Side-chain changes in a minibinder against CheR

The target was the chemotaxis protein methyltransferase CheR, or possibly one domain of it, with the sequence: MSETTPLRVLLVDDNDLAAELLAEFVGIVGHQVHVAGTATEGLALATEHAPQVAIVDIILPDMDGYQLAKRLRAQFGANLLILALSGLPRNADHADDAVFDGWLEKPVDLAALESRLQQAAAERAS

The starting minibinder had the sequence: SRERLRRYRRYYKVAGRKVVKTVKKSKDELGEDDDEVLDRLKKEFEKTLKSEFGSDISEDDLDELGEFFYEEVKSLFDFIRRRRRQ

Predicted structure:
């Protein structure tokens, strides 16, 4: 029996297949997800829905994912968990920018992501 | 290289978009032989890559993208299978 408090999750990824697979997973584990294919759309959805978790692809068509993360951090502060989504190891560009709270290498380890989301949900329920 | 990474992402994005509906519907076939479902999806993805990019995509890139696709879809399907058993 699941007692997880639903999170509002923002997923920003311009890859339709990857976004659909990850969105399906987030829904299956009991959270609400909004998907954007660009950083601009992601910022608009963040303003509208006030996400608690953002999963942000480092490479986006309209801006650097690091820049998107900085804007999200400026708007939501420490209350937003920001996870990078990358096809490269964490030692890639902008490694000294600590805006991300975690890194998900593609293909995403779904068990690890489930655990991280459950931890985030538990922290907010107390 | 950064140029190769951008080319890889474009290939995957274009081909993935064309198979996303098939992948979603294939979730309904899970249960008997998931490997055959996944192999069929991988072949459709690879066929799509060849159709969209022809000689512009190398055999090494085609194989690598096919394996990446297989693993990404398998990850979700395995998760769905575990949840249905619980």
């Amino acid at each position: 029996m699941s007692e997880t408090t639903p999170l509002r999750v923002l997923l920003v990824d311009d890859n339709d297949l990857a976004a659909e697979l990850l969105a399906e997973f987030v829904g299956i584990v009991g959270h609400q997800v909004h998907v954007a294919g660009t950083a601009t759309e992601g910022l608009a959805l963040a303003t509208e829905h006030a996400p608690q978790v953002a999963i942000v692809d480092i490479i986006l068509p309209d801006m650097d994912g690091y820049q998107l993360a900085k804007r999200l951090r400026a708007q939501f502060g420490a209350n937003l968990l920001i996870l990078a989504l990358s096809g490269l190891p964490r030692n890639a560009d902008h490694a000294d920018d600590a805006v991300f709270d975690g890194w998900l290498e593609k293909p995403v380890d779904l068990a690890a992501l489930e655990s991280r989301l459950q931890q985030a949900a538990a922290e907010r329920a107390s | 290289s950064r140029e190769r990474l951008r080319r890889y992402r474009r290939y995957y994005k274009v081909a993935g978009r064309k198979v996303v509906k098939t992948v979603k519907k294939s979730k309904d076939e899970l249960g008997e032989d998931d490997d055959e479902v996944l192999d069929r999806l991988k072949k459709e993805f690879e066929k799509t890559l060849k159709s969209e990019f022809g000689s512009d995509i190398s055999e090494d890139d085609l194989d690598e993208l096919g394996e990446f696709f297989y693993e990404e879809v398998k990850s979700l399907f395995d998760f769905i299978r575990r949840r249905r058993r619980q």

All structures and outcomes described here were computed from models of the binding interface, and none was measured.

The first variant combined L5F, Y8L and L76F, which made the binder stick more tightly in the prediction. On helix 1, Phe5 reached beyond the leucine's partner, target Leu88, to Ile59 and Gly87, while position 8 stayed out of steady contact. On helix 3, Phe76 retained target Leu21, Glu24 and Leu110 but lost Phe25, and its neighbours also shed some packing. The broad rings may have covered nonpolar surface better, although no change was isolated. This variant became the reference, the design on which further changes were made.

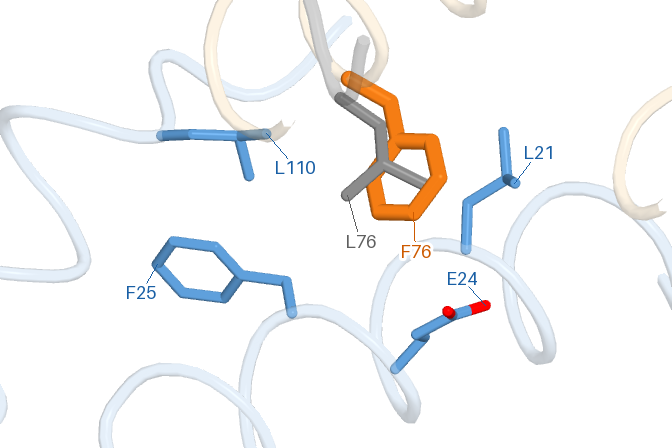
L76F beside target Leu21, Glu24, Phe25 and Leu110, with the old side chain gray, the new one orange and target residues blue. Only one of the repeated predictions is pictured each time, with dashes for its possible hydrogen bonds; the text goes by what most predictions agree on, which may be fewer bonds.

With K24M, S51E and R83K on the binder, predicted affinity increased relative to the reference. Met24 exchanged a salt bridge to target Glu20 for packing against Glu20 and Glu24, whose methylene groups can accommodate a flexible nonpolar chain. Lys83 kept the salt bridge to target Glu114 and the packing on Ile28, but lost a hydrogen bond to the Ile28 backbone. Position 51 had no lasting contact, and binder Glu72 regained target Leu21. All three changes were carried forward in the new reference.

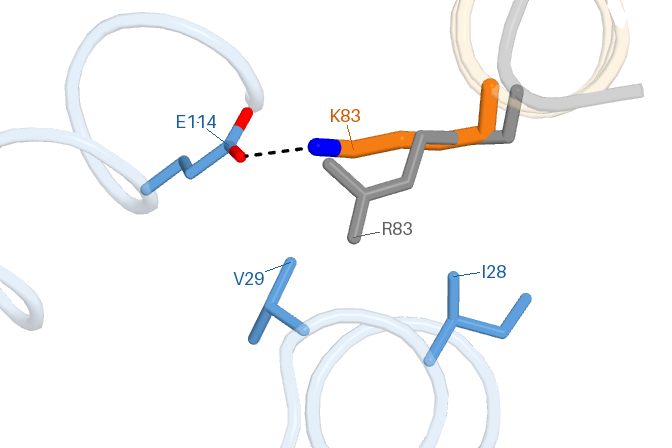
R83K beside target Ile28, Val29 and Glu114.

After K13R, S75G and K83Q, the modelled complex remained about as strong as before. Arg13 preserved the salt bridge to target Asp14 and added Asn15. Gly75 gave up a hydrogen bond to the backbone of target Val108, and Gln83 lost the bridge to target Glu114. Either those polar links contributed little or new packing offset their loss. The reference was kept.

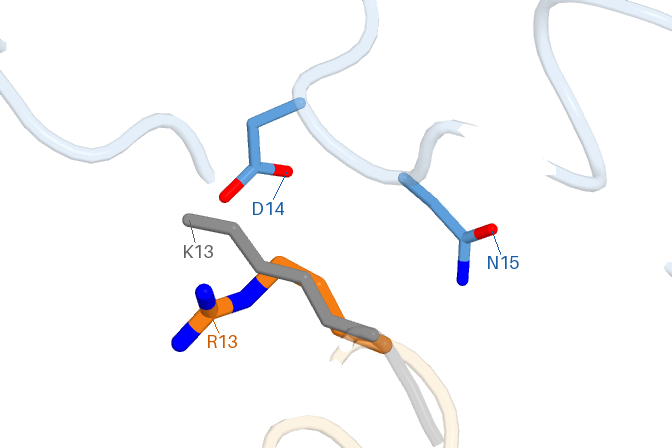
K13R beside target Asp14 and Asn15.

Put simply, V20A, E72I and S75Y were predicted to make the binder hold far less tightly. In the reference, Val20 lay against target Leu17 and Glu20, Glu72 against target Leu21, and Ser75 bonded to the backbone of target Val108. The variant could not be placed reliably, so lost packing at position 20 and crowding by the tyrosine remained conjectures.

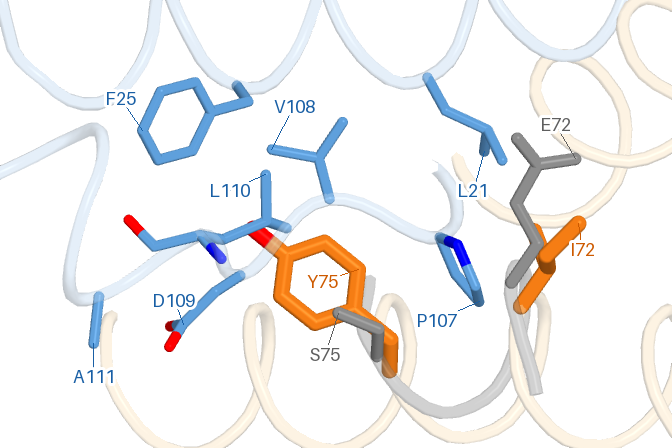
S75Y and E72I laid onto the reference pose, near target Leu21, Pro107, Val108 and Leu110.

The next variant carried R9Q, R17N and F79H; its computed affinity fell far below the reference. Arg9 had formed salt bridges with target Asp14 and Asp57 and a hydrogen bond to the Ile59 backbone, all of which neutral glutamine lost. Asn17 replaced a salt bridge to target Asp16 with a backbone hydrogen bond. The more polar His79 kept target Phe25 and Leu110 but lost Ile28 and Val29. Both charge pairing and hydrophobic cover had thus diminished.

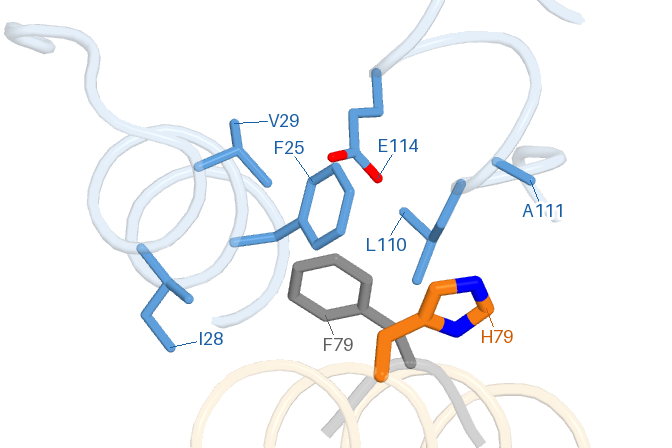
F79H among target Phe25, Ile28, Val29 and Leu110.

Owing to R9M, F68L and I80A, the predicted complex weakened greatly. Met9, long but uncharged, held none of arginine's contacts, which suggested that length alone could not satisfy the target's aspartates. Leu68 lost the packing that phenylalanine had made on target Lys106 and Pro107. Position 80 only grazed target Ile28 before and after, making it a less likely cause.

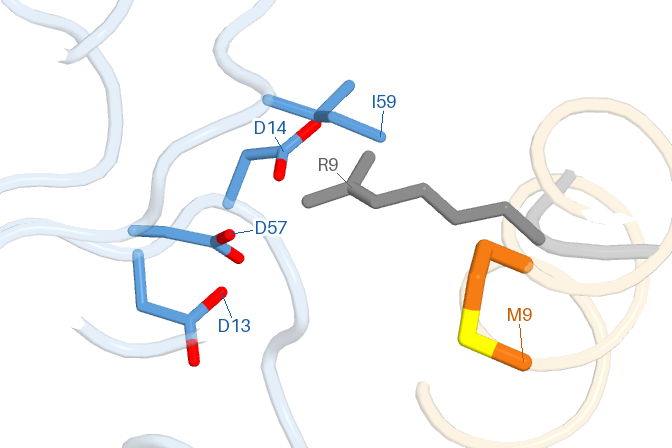
R9M beside target Asp13, Asp14, Asp57 and Ile59.

Together, Y12G, R17I and F68E left the binder with a much looser predicted grip, and no dependable pose emerged. The changes removed the ring resting on target Asn15 and Leu17, the charge paired with target Asp16, and the ring against target Lys106 and Pro107. Glycine may also have destabilized helix 1, but these effects could not be separated.

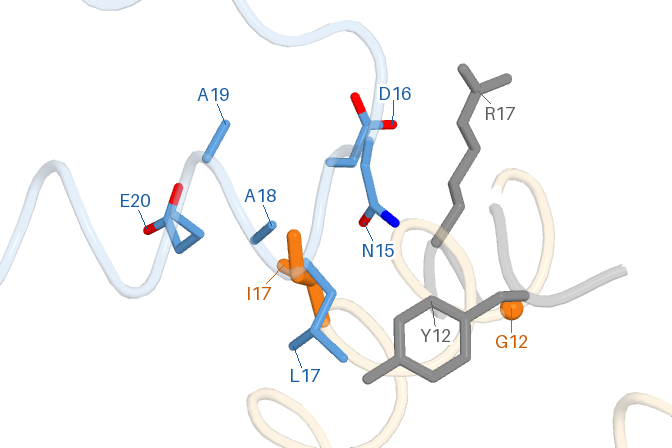
R17I and Y12G laid onto the reference pose, near target Asn15, Asp16 and Leu17.

For the variant bearing R17I, M24Q and F76G, expected affinity dropped sharply. Its placement was too uncertain to assign new contacts. In the reference, Arg17 had paired with target Asp16, Met24 had lain along target Glu20 and Glu24, and Phe76 had covered target Leu21, Glu24 and Leu110. Replacing that ring with glycine plausibly left a gap in the hydrophobic interface.

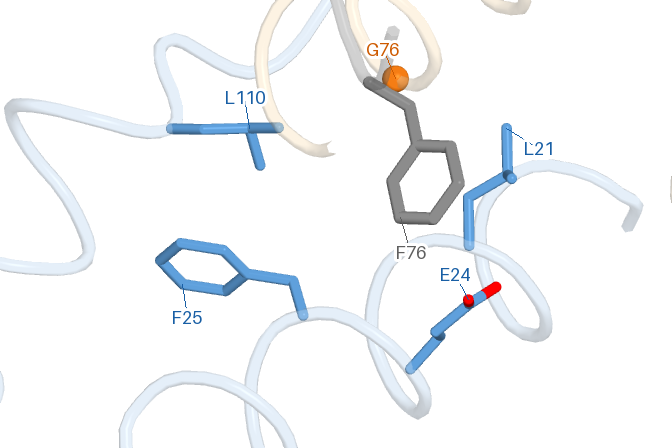
F76G beside target Leu21, Glu24, Phe25 and Leu110.

As a result of V20F, E71D and F79L, the modelled complex became much weaker. Phe20 met the same target residues as valine, Leu17 and Glu20, but binder Val23 lost the former and binder Met24 the latter, as though the ring held them away. Leu79, like histidine earlier, failed to reach target Ile28 and Val29. Asp71 lost only a marginal contact with target Pro107.

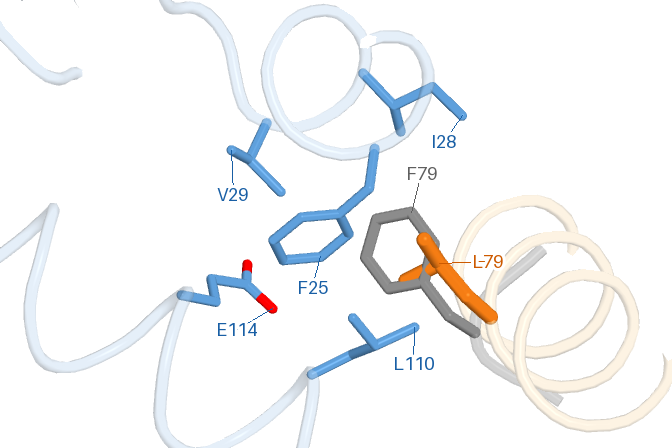
F79L among target Phe25, Ile28, Val29 and Leu110.

In short, Y12R, R17K and E72L made the binder stick less tightly in the model. Lys17 conserved the salt bridge to target Asp16, and Leu72 added target Leu17 to the existing contact with Leu21. Arg12, however, merely brushed target Asn15, where tyrosine had packed on both Asn15 and Leu17. The missing ring was a plausible cause, although binder Lys83 also lost its packing on target Ile28.

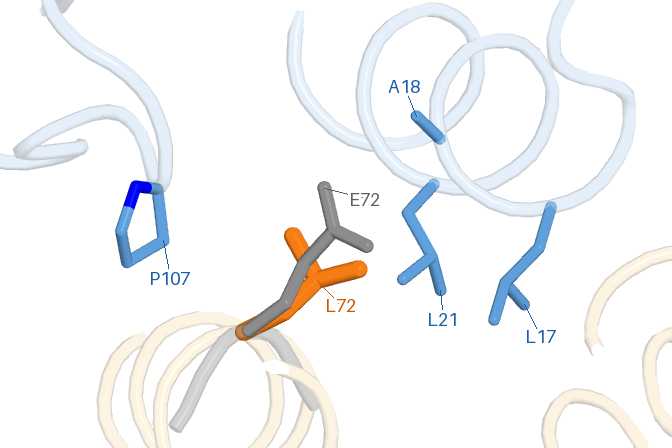
E72L beside target Leu17, Ala18, Leu21 and Pro107.

With E72L, S75N and I80R on the binder, predicted affinity decreased greatly. Leu72 extended from target Leu21 to Leu17 and Ala18, but Asn75 lacked serine's hydrogen bond to target Val108, and Arg80 lost a faint contact with target Ile28. A charge at position 80 may have suited the nearby nonpolar surface poorly, but the contacts did not explain so large a decline.

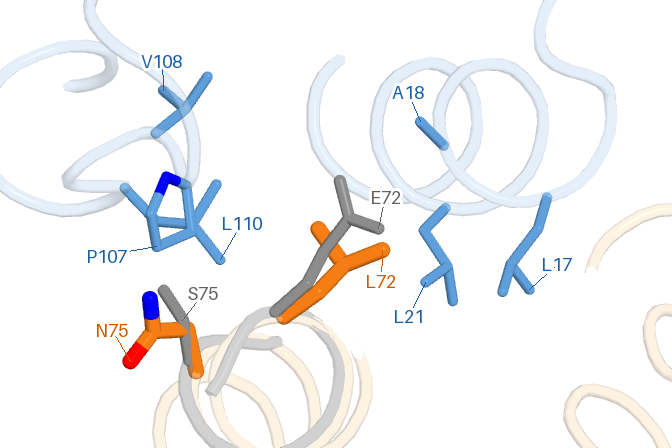
E72L and S75N near target Leu17, Ala18, Leu21 and Val108.

Following R2Y, R9K and K13R, the computed strength of the complex was essentially unchanged. Lys9 reproduced arginine's bridges to target Asp14 and Asp57 and its bond to the Ile59 backbone, while likewise lying near the positive target Lys106. This supported charge as the important property at position 9. Tyr2 newly touched target Ile59 and Arg13 again added target Asn15, without net benefit, so the reference stood.

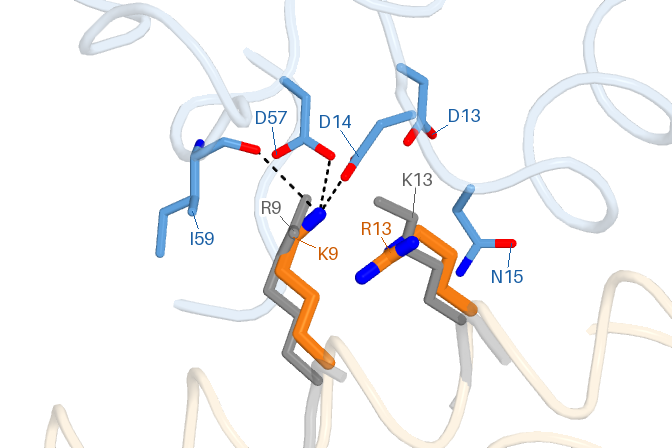
R9K and K13R beside target Asp14, Asn15, Asp57 and Ile59.

The changes F5R, K13R and E71D were predicted to leave the binder holding about as tightly as before. Arg5 lost target Ile59 and only skimmed Leu88, Arg13 maintained the bridge to target Asp14, and position 71 stayed at the fringe of target Pro107. The ring at position 5 therefore appeared dispensable in this combination. None of these changes was adopted.

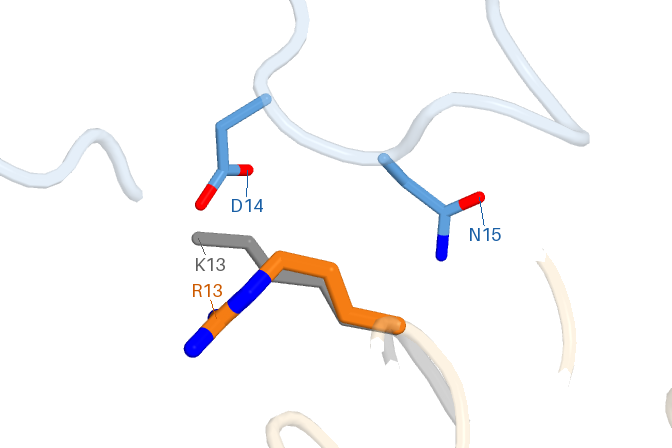
K13R with target Asp14 and Asn15.

Another variant introduced K13N, G16F and V20W; its modelled affinity was far lower than that of the reference, and it had no credible pose. Asn13 removed a charge that had paired with target Asp14. Binder Gly16 had lightly touched target Leu17, and binder Val20 had packed on Leu17 and Glu20, so large rings here may have obstructed the approach of helix 1.

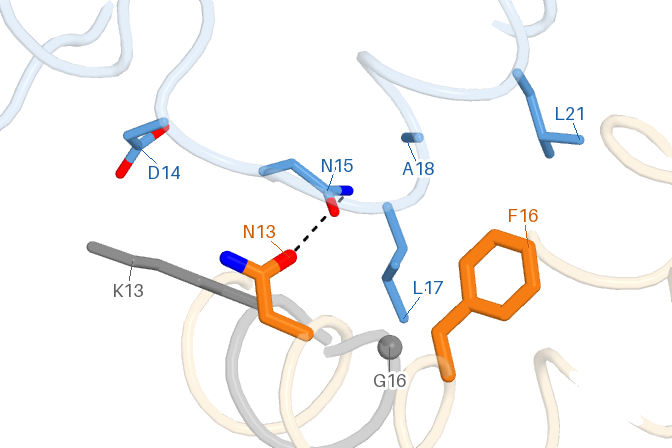
K13N and G16F near target Asp14, Asn15, Leu17 and Leu21.

Owing to R2M, F68W and S75W, the complex weakened markedly in the prediction. Position 2 remained without a steady partner. Trp68, although aromatic, lost target Lys106 and Pro107, while Trp75 traded serine's hydrogen bond for packing on target Pro107 and Val108. Binder Phe5 and Phe76 also lost target Leu88 and Leu110, respectively, suggesting that the bulky indoles disturbed the wider fit.

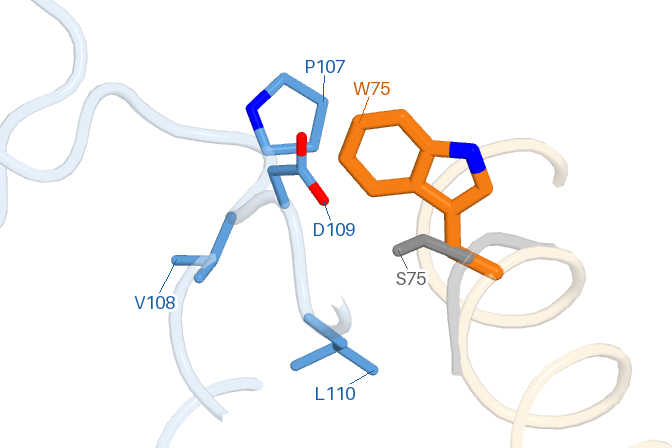
S75W beside target Pro107, Val108, Asp109 and Leu110.

Put simply, R2L, R17N and F79L made the expected binding much less tight. Leu2, like the arginine before it, found no stable contact. Asn17 again exchanged the salt bridge to target Asp16 for a backbone hydrogen bond, and Leu79 again fell short of target Ile28 and Val29. These recurring losses implicated positions 17 and 79 without establishing the share of either.

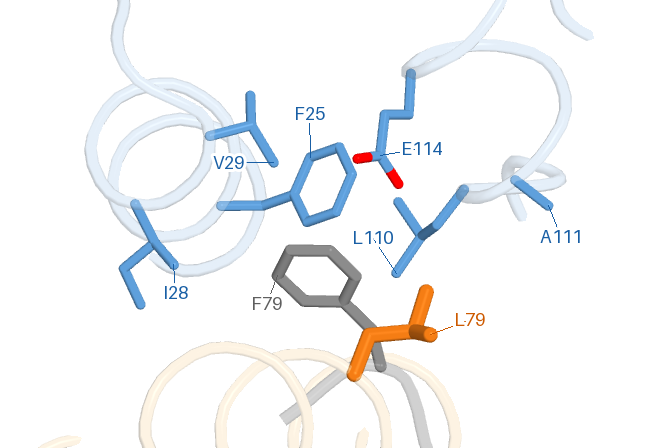
F79L near target Phe25, Ile28, Val29, Leu110 and Glu114.

With F5Y, S75M and I80F, predicted affinity roughly matched the reference. Tyr5 kept target Ile59 and Leu88 and added a hydrogen bond to the Gly87 backbone. Met75 replaced serine's hydrogen bond with packing on target Pro107, Val108 and Leu110. Phe80 spread over target Leu21, Glu24, Phe25 and Ile28, where isoleucine had scarcely made contact. Binder Glu72 and Phe76 lost target Leu21 and Glu24, respectively, so packing may have been partly redistributed. The reference was retained.

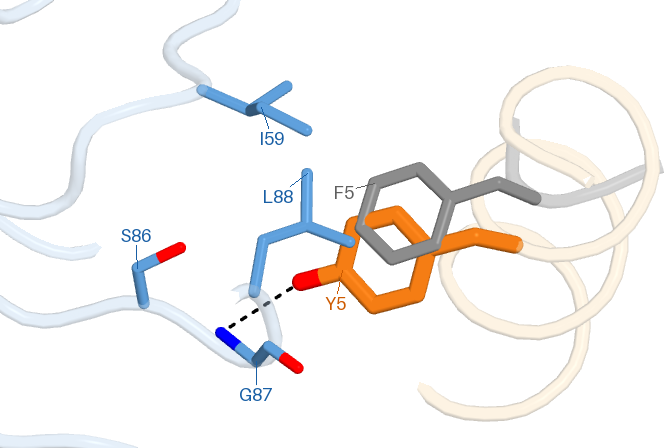
F5Y beside target Ile59, Ser86, Gly87 and Leu88.

The best design was therefore the second variant, which carried L5F, Y8L, K24M, S51E, L76F and R83K. Its interface was modelled with confidence, and it was predicted to bind far better than the starting design. Its sequence was: SRERFRRLRRYYKVAGRKVVKTVMKSKDELGEDDDEVLDRLKKEFEKTLKEEFGSDISEDDLDELGEFFYEEVKSFFDFIRRKRRQ

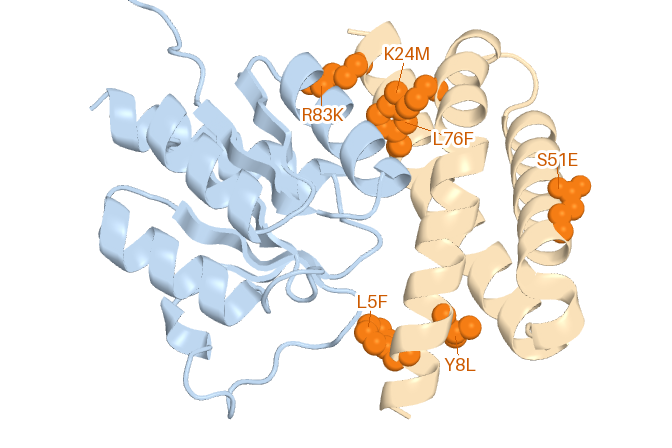
The final complex, with the target pale blue, the binder pale orange and side chains differing from the start as orange spheres.

Because changes always came in groups, the preferences of individual positions remained inferences. On helix 1, the predictions favored positive side chains facing the target's aspartates: arginine or lysine at position 9 for Asp14 and Asp57, either at 13 for Asp14, and arginine at 17 for Asp16. Around target Leu17, they favored keeping binder Tyr12 with the compact Gly16 and Val20. On helix 3, they favored phenylalanine at 68 against target Lys106 and Pro107, at 76 against target Leu21 and Leu110, and at 79 across target Phe25, Ile28 and Val29.

Binder Phe5, Met24 and Lys83 accompanied the predicted gains, although positions 5 and 83 tolerated alternatives, as did 75 with glycine or methionine and 80 with phenylalanine. The predictions disfavored combinations that neutralized position 9 or 17, replaced the rings at 12, 68, 76 or 79, or placed large aromatic groups at 16, 20 or 75. Additional contacts alone did not ensure tighter predicted binding.